Mutations in a minibinder against a Campylobacterales phage tail assembly protein

Target, phage tail assembly protein (possibly a single domain): MEKVMITLENGAEVKFNPPTAGMLRRAMDNTKGEGTRAFYLIGECTNMSLEELDKLSLGDINKLSSALEKFQSFLEQ

Starting binder: VDESLFDEGSARYQRYARRFRERFGAEYLARRRELKRLLSAELSSPDRDEARASSLVRSLLSNIVDAFPGFYDVVVEQAEREARA

The predicted pose of the binder on its target:
């Protein structure tokens, strides 16, 4: 899968790397909540810290969610 | 588990994706579609409730993220079955 470039509301561009089995396993193993797991996975895909992610607007979080969705071709027929 | 878990060009990926869709795909997509509808309506409202908008964004994110462990479980199950065959 190809990487995705995301432009945040402040104009910063973020490279969203494809999630891997290892990233997913680490997110599942190192977190106990759906929200924390989501940010952990996004953080690995973008090289953003949880602190940086906690500062994002709802619009930026929605953009990152949409980027993850692009790597879910297993849901398409 | 194989590094090709998310390699959509792989024949194994396509078999496992089909199994996942047969088992769970419609439920994930139906809920995702409803959450997107509710979030869009809330963000468009002049009286929008910030707490509700935040809750909807988090719910949508969780729906999207949870499809990955669901698919991973199918991959592991199917890979084990094929290894025993």
């Amino acid at each position: 899968m190809e990487k995705v470039m995301i432009t945040l509301e402040n104009g910063a561009e973020v490279k969203f790397n494809p999630p891997t089995a290892g990233m997913l396993r680490r997110a599942m193993d190192n977190t106990k909540g759906e929200g924390t797991r989501a940010f952990y996975l996004i953080g690995e895909c973008t090289n953003m810290s949880l602190e940086e992610l906690d500062k994002l607007s709802l619009g930026d979080i929605n953009k990152l969610s949409s980027a993850l969705e692009k790597f879910q071709s297993f849901l398409e027929q | 588990v194989d590094e090709s878990l998310f390699d959509e060009g792989s024949a194994r990926y396509q078999r496992y994706a089909r199994r996942f869709r047969e088992r769970f795909g419609a439920e994930y997509l139906a809920r995702r579609r409803e959450l997107k509808r509710l979030l869009s309506a809330e963000l468009s409202s002049p009286d929008r409730d910030e707490a509700r908008a935040s809750s909807l964004v988090r719910s949508l994110l969780s729906n999207i993220v949870d499809a990955f462990p669901g698919f991973y479980d199918v991959v592991v199950e199917q890979a084990e079955r094929e290894a025993r065959a």

All structures and binding effects described here are computed predictions, not measurements.

Trial 1 is F6M+Y13L, and we'd expect much weaker binding than the starting design's. No reliable pose emerges. Originally, the binder's loop residue Phe6 rests on target Pro19, Thr20 and Ala21, while Tyr13, in its first helix, hydrogen-bonds to target Ser73 and the Phe74 backbone. Both rings are lost, and leucine cannot form those bonds.

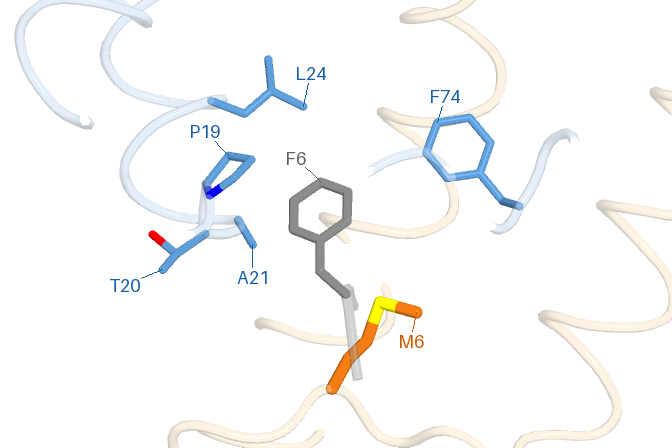
F6M, overlaid on the starting pose near target Pro19, Ala21 and Leu24, with the old side chain gray, the new one orange and target residues blue. Each close-up shows one of several predicted models, with close polar atoms joined by dashes; the text follows the consensus of the predictions, so the two can differ.

In trial 2, K36H+F71T is predicted to lower affinity, and its placement is uncertain. Histidine, mostly uncharged, is a poor substitute in the salt bridge from first-helix Lys36 to target Glu69. On the binder's second helix, threonine offers target Phe74 less surface than Phe71 does.

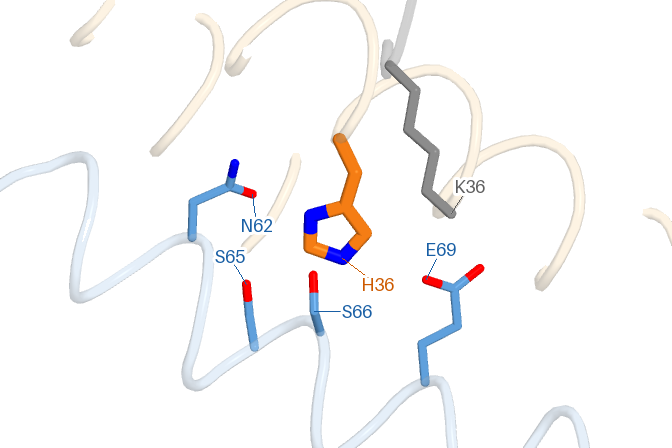
K36H near target Ser65 and Glu69.

The modelled outcome of trial 3, R32K+I64L, is a large loss of binding, with no dependable pose. First-helix Arg32 pairs with target Glu69 and hydrogen-bonds to Gln72, while second-helix Ile64 lies against target Ser65, Leu68 and Glu69. Charge and hydrophobicity are preserved, so side-chain shape may matter here.

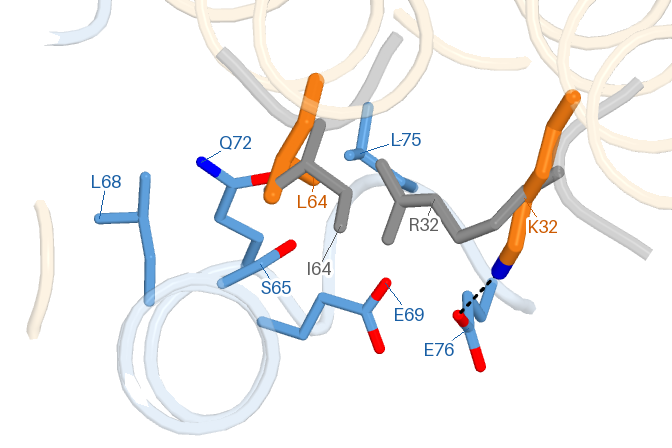
R32K and I64L near target Leu68, Glu69 and Gln72.

Trial 4's R32E+F71E variant probably binds much worse, going by a prediction that again settles on no pose. Both new charges look unsuitable: one would face target Glu69, the other the nonpolar ring of target Phe74.

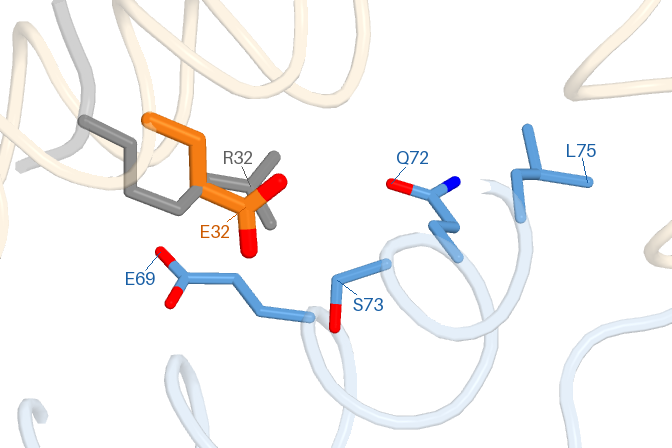
R32E near target Glu69 and Gln72.

For S44A+P69L, trial 5, we'd expect much stronger binding. Binder position 44 has no consistent target contact either way. In the second helix, Pro69 touches only target Met28, whereas leucine also reaches Leu24 and Arg37. Fuller packing and removal of a helix-straining proline are plausible causes, though neither mutation is tested alone. Both enter the working design.

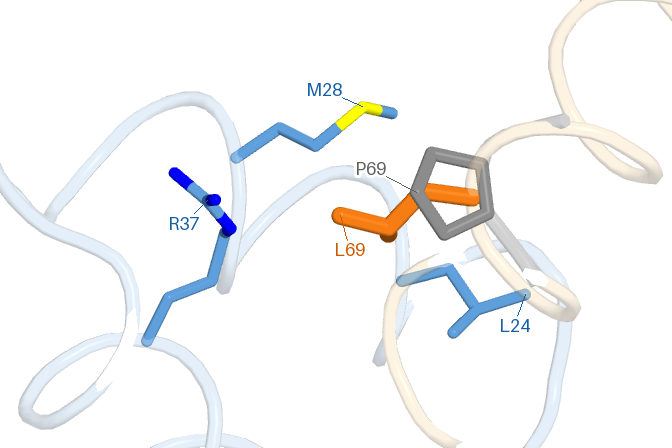
P69L with target Leu24, Met28 and Arg37.

Trial 6, E8Q+Y72F, is computed to be affinity-lowering. In the binder's loop, Gln8 retains the hydrogen bond to target Ser73. On the second helix, Phe72 keeps tyrosine's contacts with target Ala21, Leu24 and Met28 but loses Arg25, perhaps for lack of the hydroxyl. Binder Glu3 also lets go of target Ala21 and Gly22.

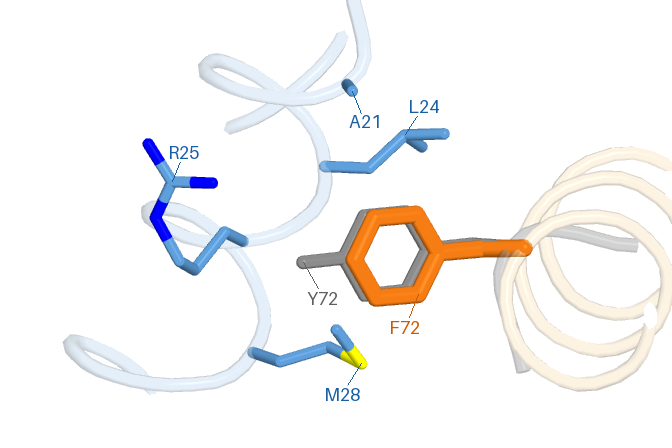
Y72F with target Ala21, Leu24, Arg25 and Met28.

The predicted result of Y13D+L61N+I64L in trial 7 is a large loss of binding, without a trustworthy pose. Second-helix Leu61 normally nestles against target Ala38, Phe39 and Ile42, a greasy patch ill suited to asparagine. Losing the binder's Tyr13 ring and reshaping Ile64 may add to the cost.

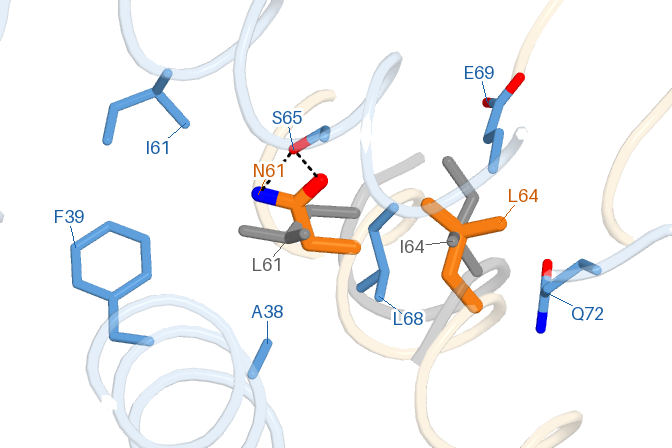
L61N and I64L near target Ala38, Phe39, Leu68 and Glu69.

In trial 8, the R58L+S62V+F68S variant is modelled as binding better. Along the binder's second helix, Leu58 gains contact with target Phe39, and Val62 sits against target Glu34, which serine only grazed. Ser68 gives up phenylalanine's broad packing, including target Pro19, Leu24 and Phe74, for a hydrogen bond to Gln72. The gains may outweigh that sacrifice, or the ring may have been crowded. All three mutations join the working design.

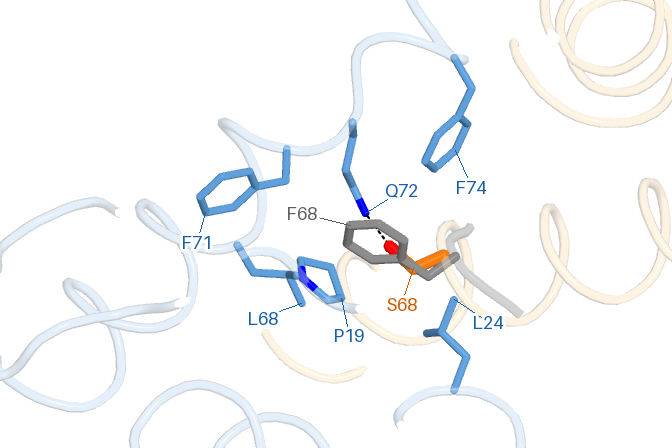
F68S among target Pro19, Leu24, Gln72 and Phe74.

For trial 9, A17M+F71W, we'd expect much weaker binding than the working design's. First-helix Met17 and second-helix Trp71 both still touch target Phe74, and the tryptophan adds Leu24. However, binder Glu8 loses its bond to target Ser73, and Glu3 leaves Ala21 and Gly22. The extra bulk may displace the binder's loop.

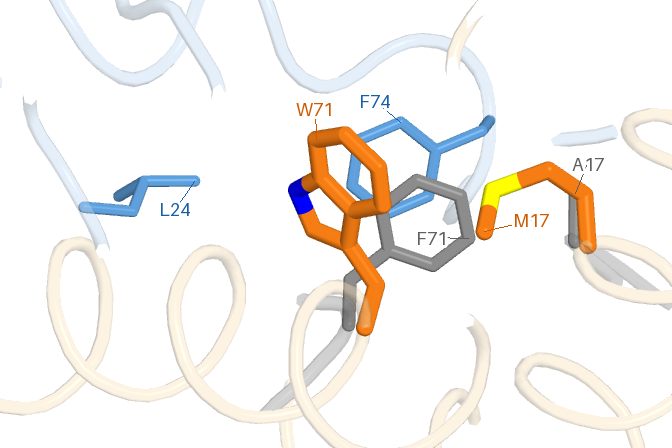
A17M and F71W with target Leu24 and Phe74.

Trial 10's F20A+S68Q is predicted to lower affinity sharply. First-helix Phe20 covers target Phe74 and Leu75, which alanine cannot reach. Binder Gln68 keeps the bond to target Gln72 and adds packing on Pro19, Leu24 and Phe74, apparently without making up for the missing ring.

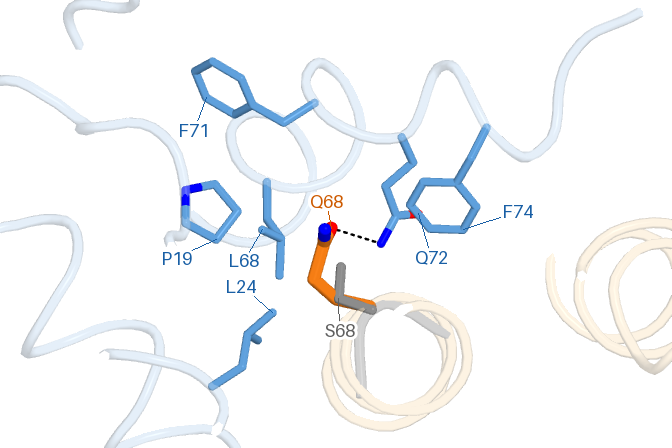
S68Q with target Pro19, Leu24, Gln72 and Phe74.

The computed outcome of trial 11, G70R+F71M, is a gain in binding. Second-helix position 70 makes no lasting target contact, and Met71 meets target Phe74 as phenylalanine did. Binder Asp66 is no longer close to the like-charged target Glu34. That relief, or a steadier helix without glycine, could explain the gain. The working design takes both mutations.

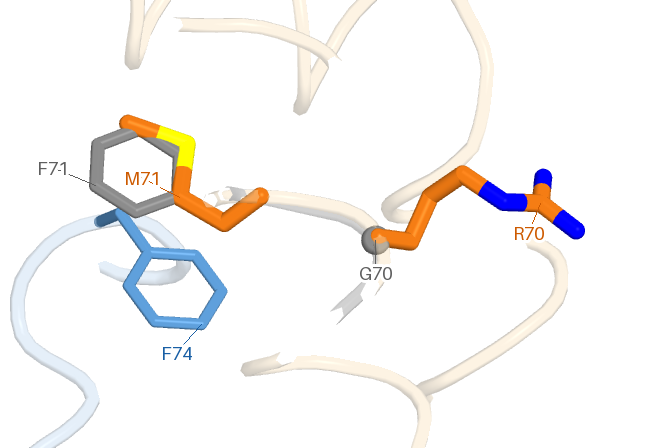
G70R and F71M with target Phe74.

Trial 12's R21E+S68I variant is expected to bind far worse. First-helix Arg21 stretches along target Phe74 through Gln77 and hydrogen-bonds to the backbone there; glutamate loses all of this. Binder Ile68 trades the bond to target Gln72 for packing, and Asp66 again approaches target Glu34.

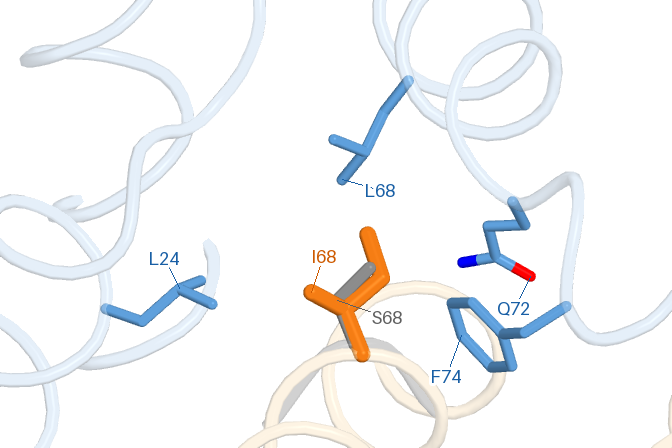
S68I with target Leu24, Leu68, Gln72 and Phe74.

For A17M+M71L in trial 13, we'd expect much weaker binding. Both new side chains maintain contact with target Phe74, but binder Glu8 again loses target Ser73. A17M is shared with trial 9, which suggests limited room at position 17 without proving it.

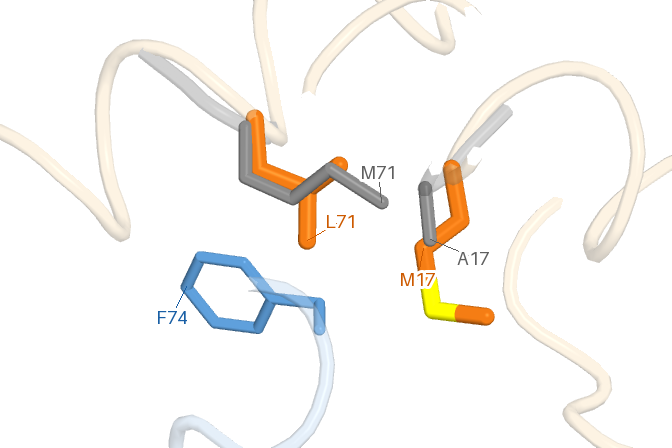
A17M and M71L beside target Phe74.

Trial 14, I64N+A67Q, comes out as affinity-lowering in the prediction. Binder Asn64 forms hydrogen bonds with target Ser65 and Glu69 but abandons Leu68, while second-helix Gln67 touches target Phe74 as alanine did. The new bonds may not repay the lost hydrophobic contact.

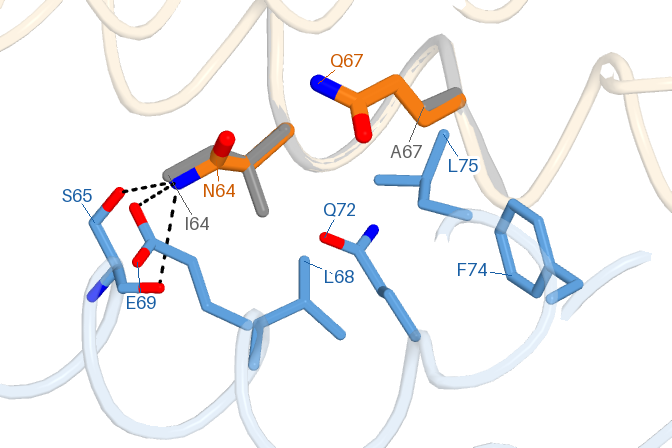
I64N and A67Q near target Ser65, Leu68, Glu69 and Phe74.

The modelled result of trial 15, A17W+L61Y, is a large loss of binding. Binder Tyr61 keeps leucine's contacts, adds target Ile61 and hydrogen-bonds to the Ala38 backbone. Binder Trp17 stays on target Phe74, but Ala67 comes off it, and the bonds from Glu8 to target Ser73 and from Arg21 to target Glu76 disappear. Crowding around Phe74 is a plausible cause.

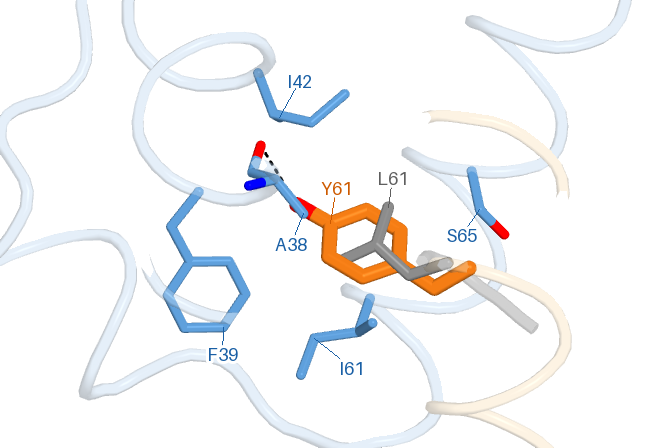
L61Y with target Ala38, Phe39, Ile42 and Ile61.

In trial 16, the E50D+L61I+V65Y variant probably binds much worse, according to the prediction. All three sites lie on the binder's second helix. Asp50 drops a faint contact with target Leu58, and Ile61 loses target Ala38 and Ile42 while gaining the target's own Ile61. Tyr65 extends valine's packing to target Ile42 and Ser65 and bonds to the Leu64 backbone, but may be too large for this groove.

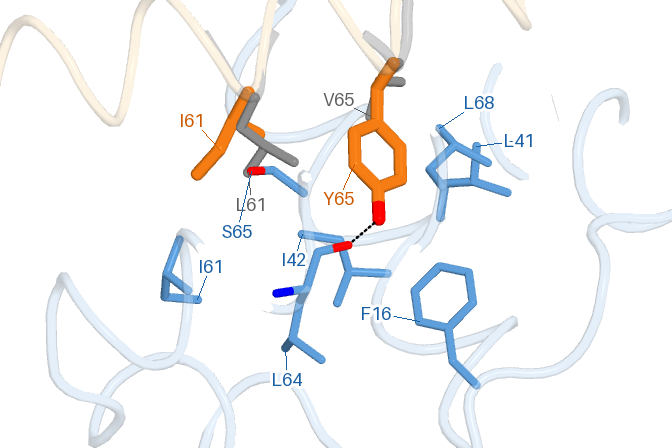
L61I and V65Y among target Leu41, Ile42, Ser65 and Leu68.

For trial 17, Y13M+A67N, we'd expect far weaker binding. Binder Tyr13 by now only brushes target Phe74, and methionine contacts Leu75 instead. Binder Asn67 shifts from target Phe74 to Gln72, and Ala17 and Phe20 lose Phe74 too, suggesting that the pocket around this ring has loosened.

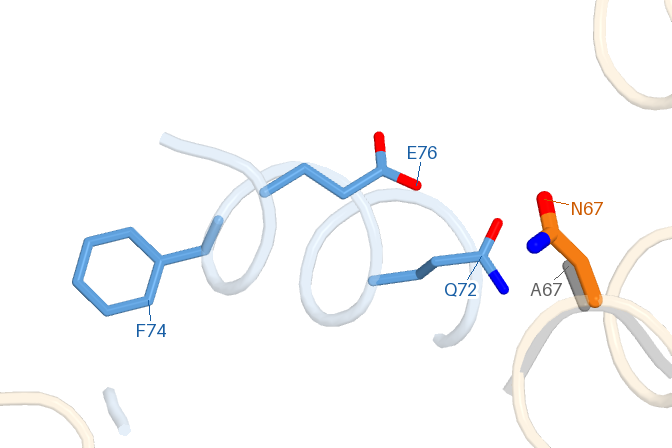
A67N near target Gln72 and Phe74.

Trial 18, R21K+L39F, is predicted to preserve affinity. Binder Lys21 still lies on target Phe74 and Leu75 and bonds to the Glu76 backbone, but loses the Phe74 backbone bond and the Gln77 contact. First-helix Phe39 settles against target Leu58 and Asn62, possibly compensating. The working design is unchanged.

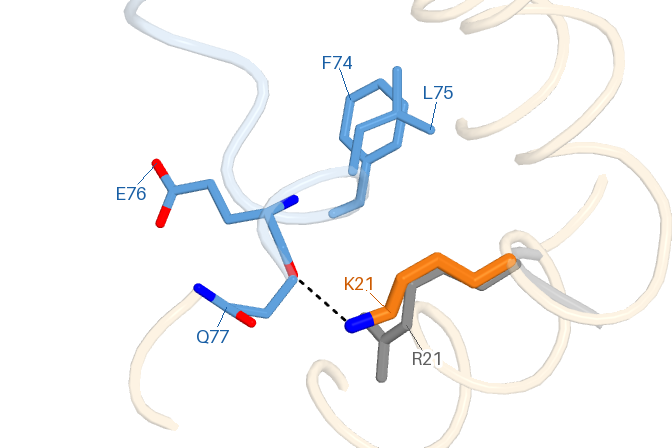
R21K with target Phe74, Leu75, Glu76 and Gln77.

The best design overall comes from trial 11 and carries S44A+R58L+S62V+F68S+P69L+G70R+F71M. It has a confidently modelled interface and is predicted to bind far better than the start.

Final binder: VDESLFDEGSARYQRYARRFRERFGAEYLARRRELKRLLSAELASPDRDEARASSLVLSLLVNIVDASLRMYDVVVEQAEREARA

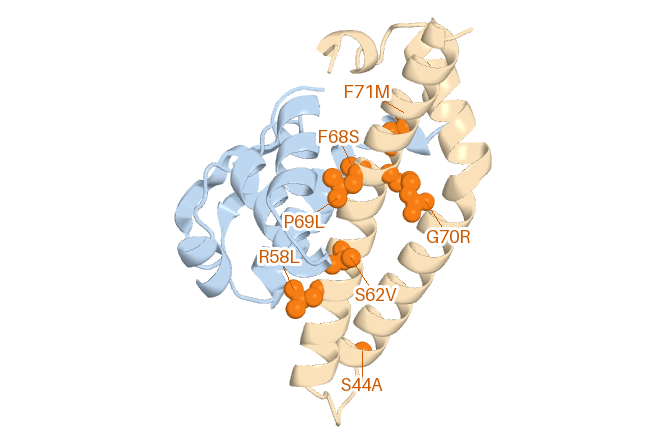
The final complex, with the target pale blue, the binder pale orange and side chains that differ from the start as orange spheres.

The predictions favor enclosing target Phe74 with small binder residues at 17 and 67, phenylalanine at 20 and methionine at 71. They favor long, positive side chains at 21, for the target backbone around Glu76, and at 32 and 36, for target Glu69. On the second helix, the preferred set is Leu61, Ile64 and Val65 against the target's hydrophobic surface around Ala38, Phe39 and Leu68, Leu69 and Tyr72 over target Leu24 and Met28, and a small Ser68 bonding to target Gln72.

Variants with bulk at binder position 17, acids at 21 or 32, or replacements for Tyr13, Leu61 or Ile64 all fare worse in the predictions, even when they add contacts. Because every trial combines mutations, these single-position preferences remain inferences.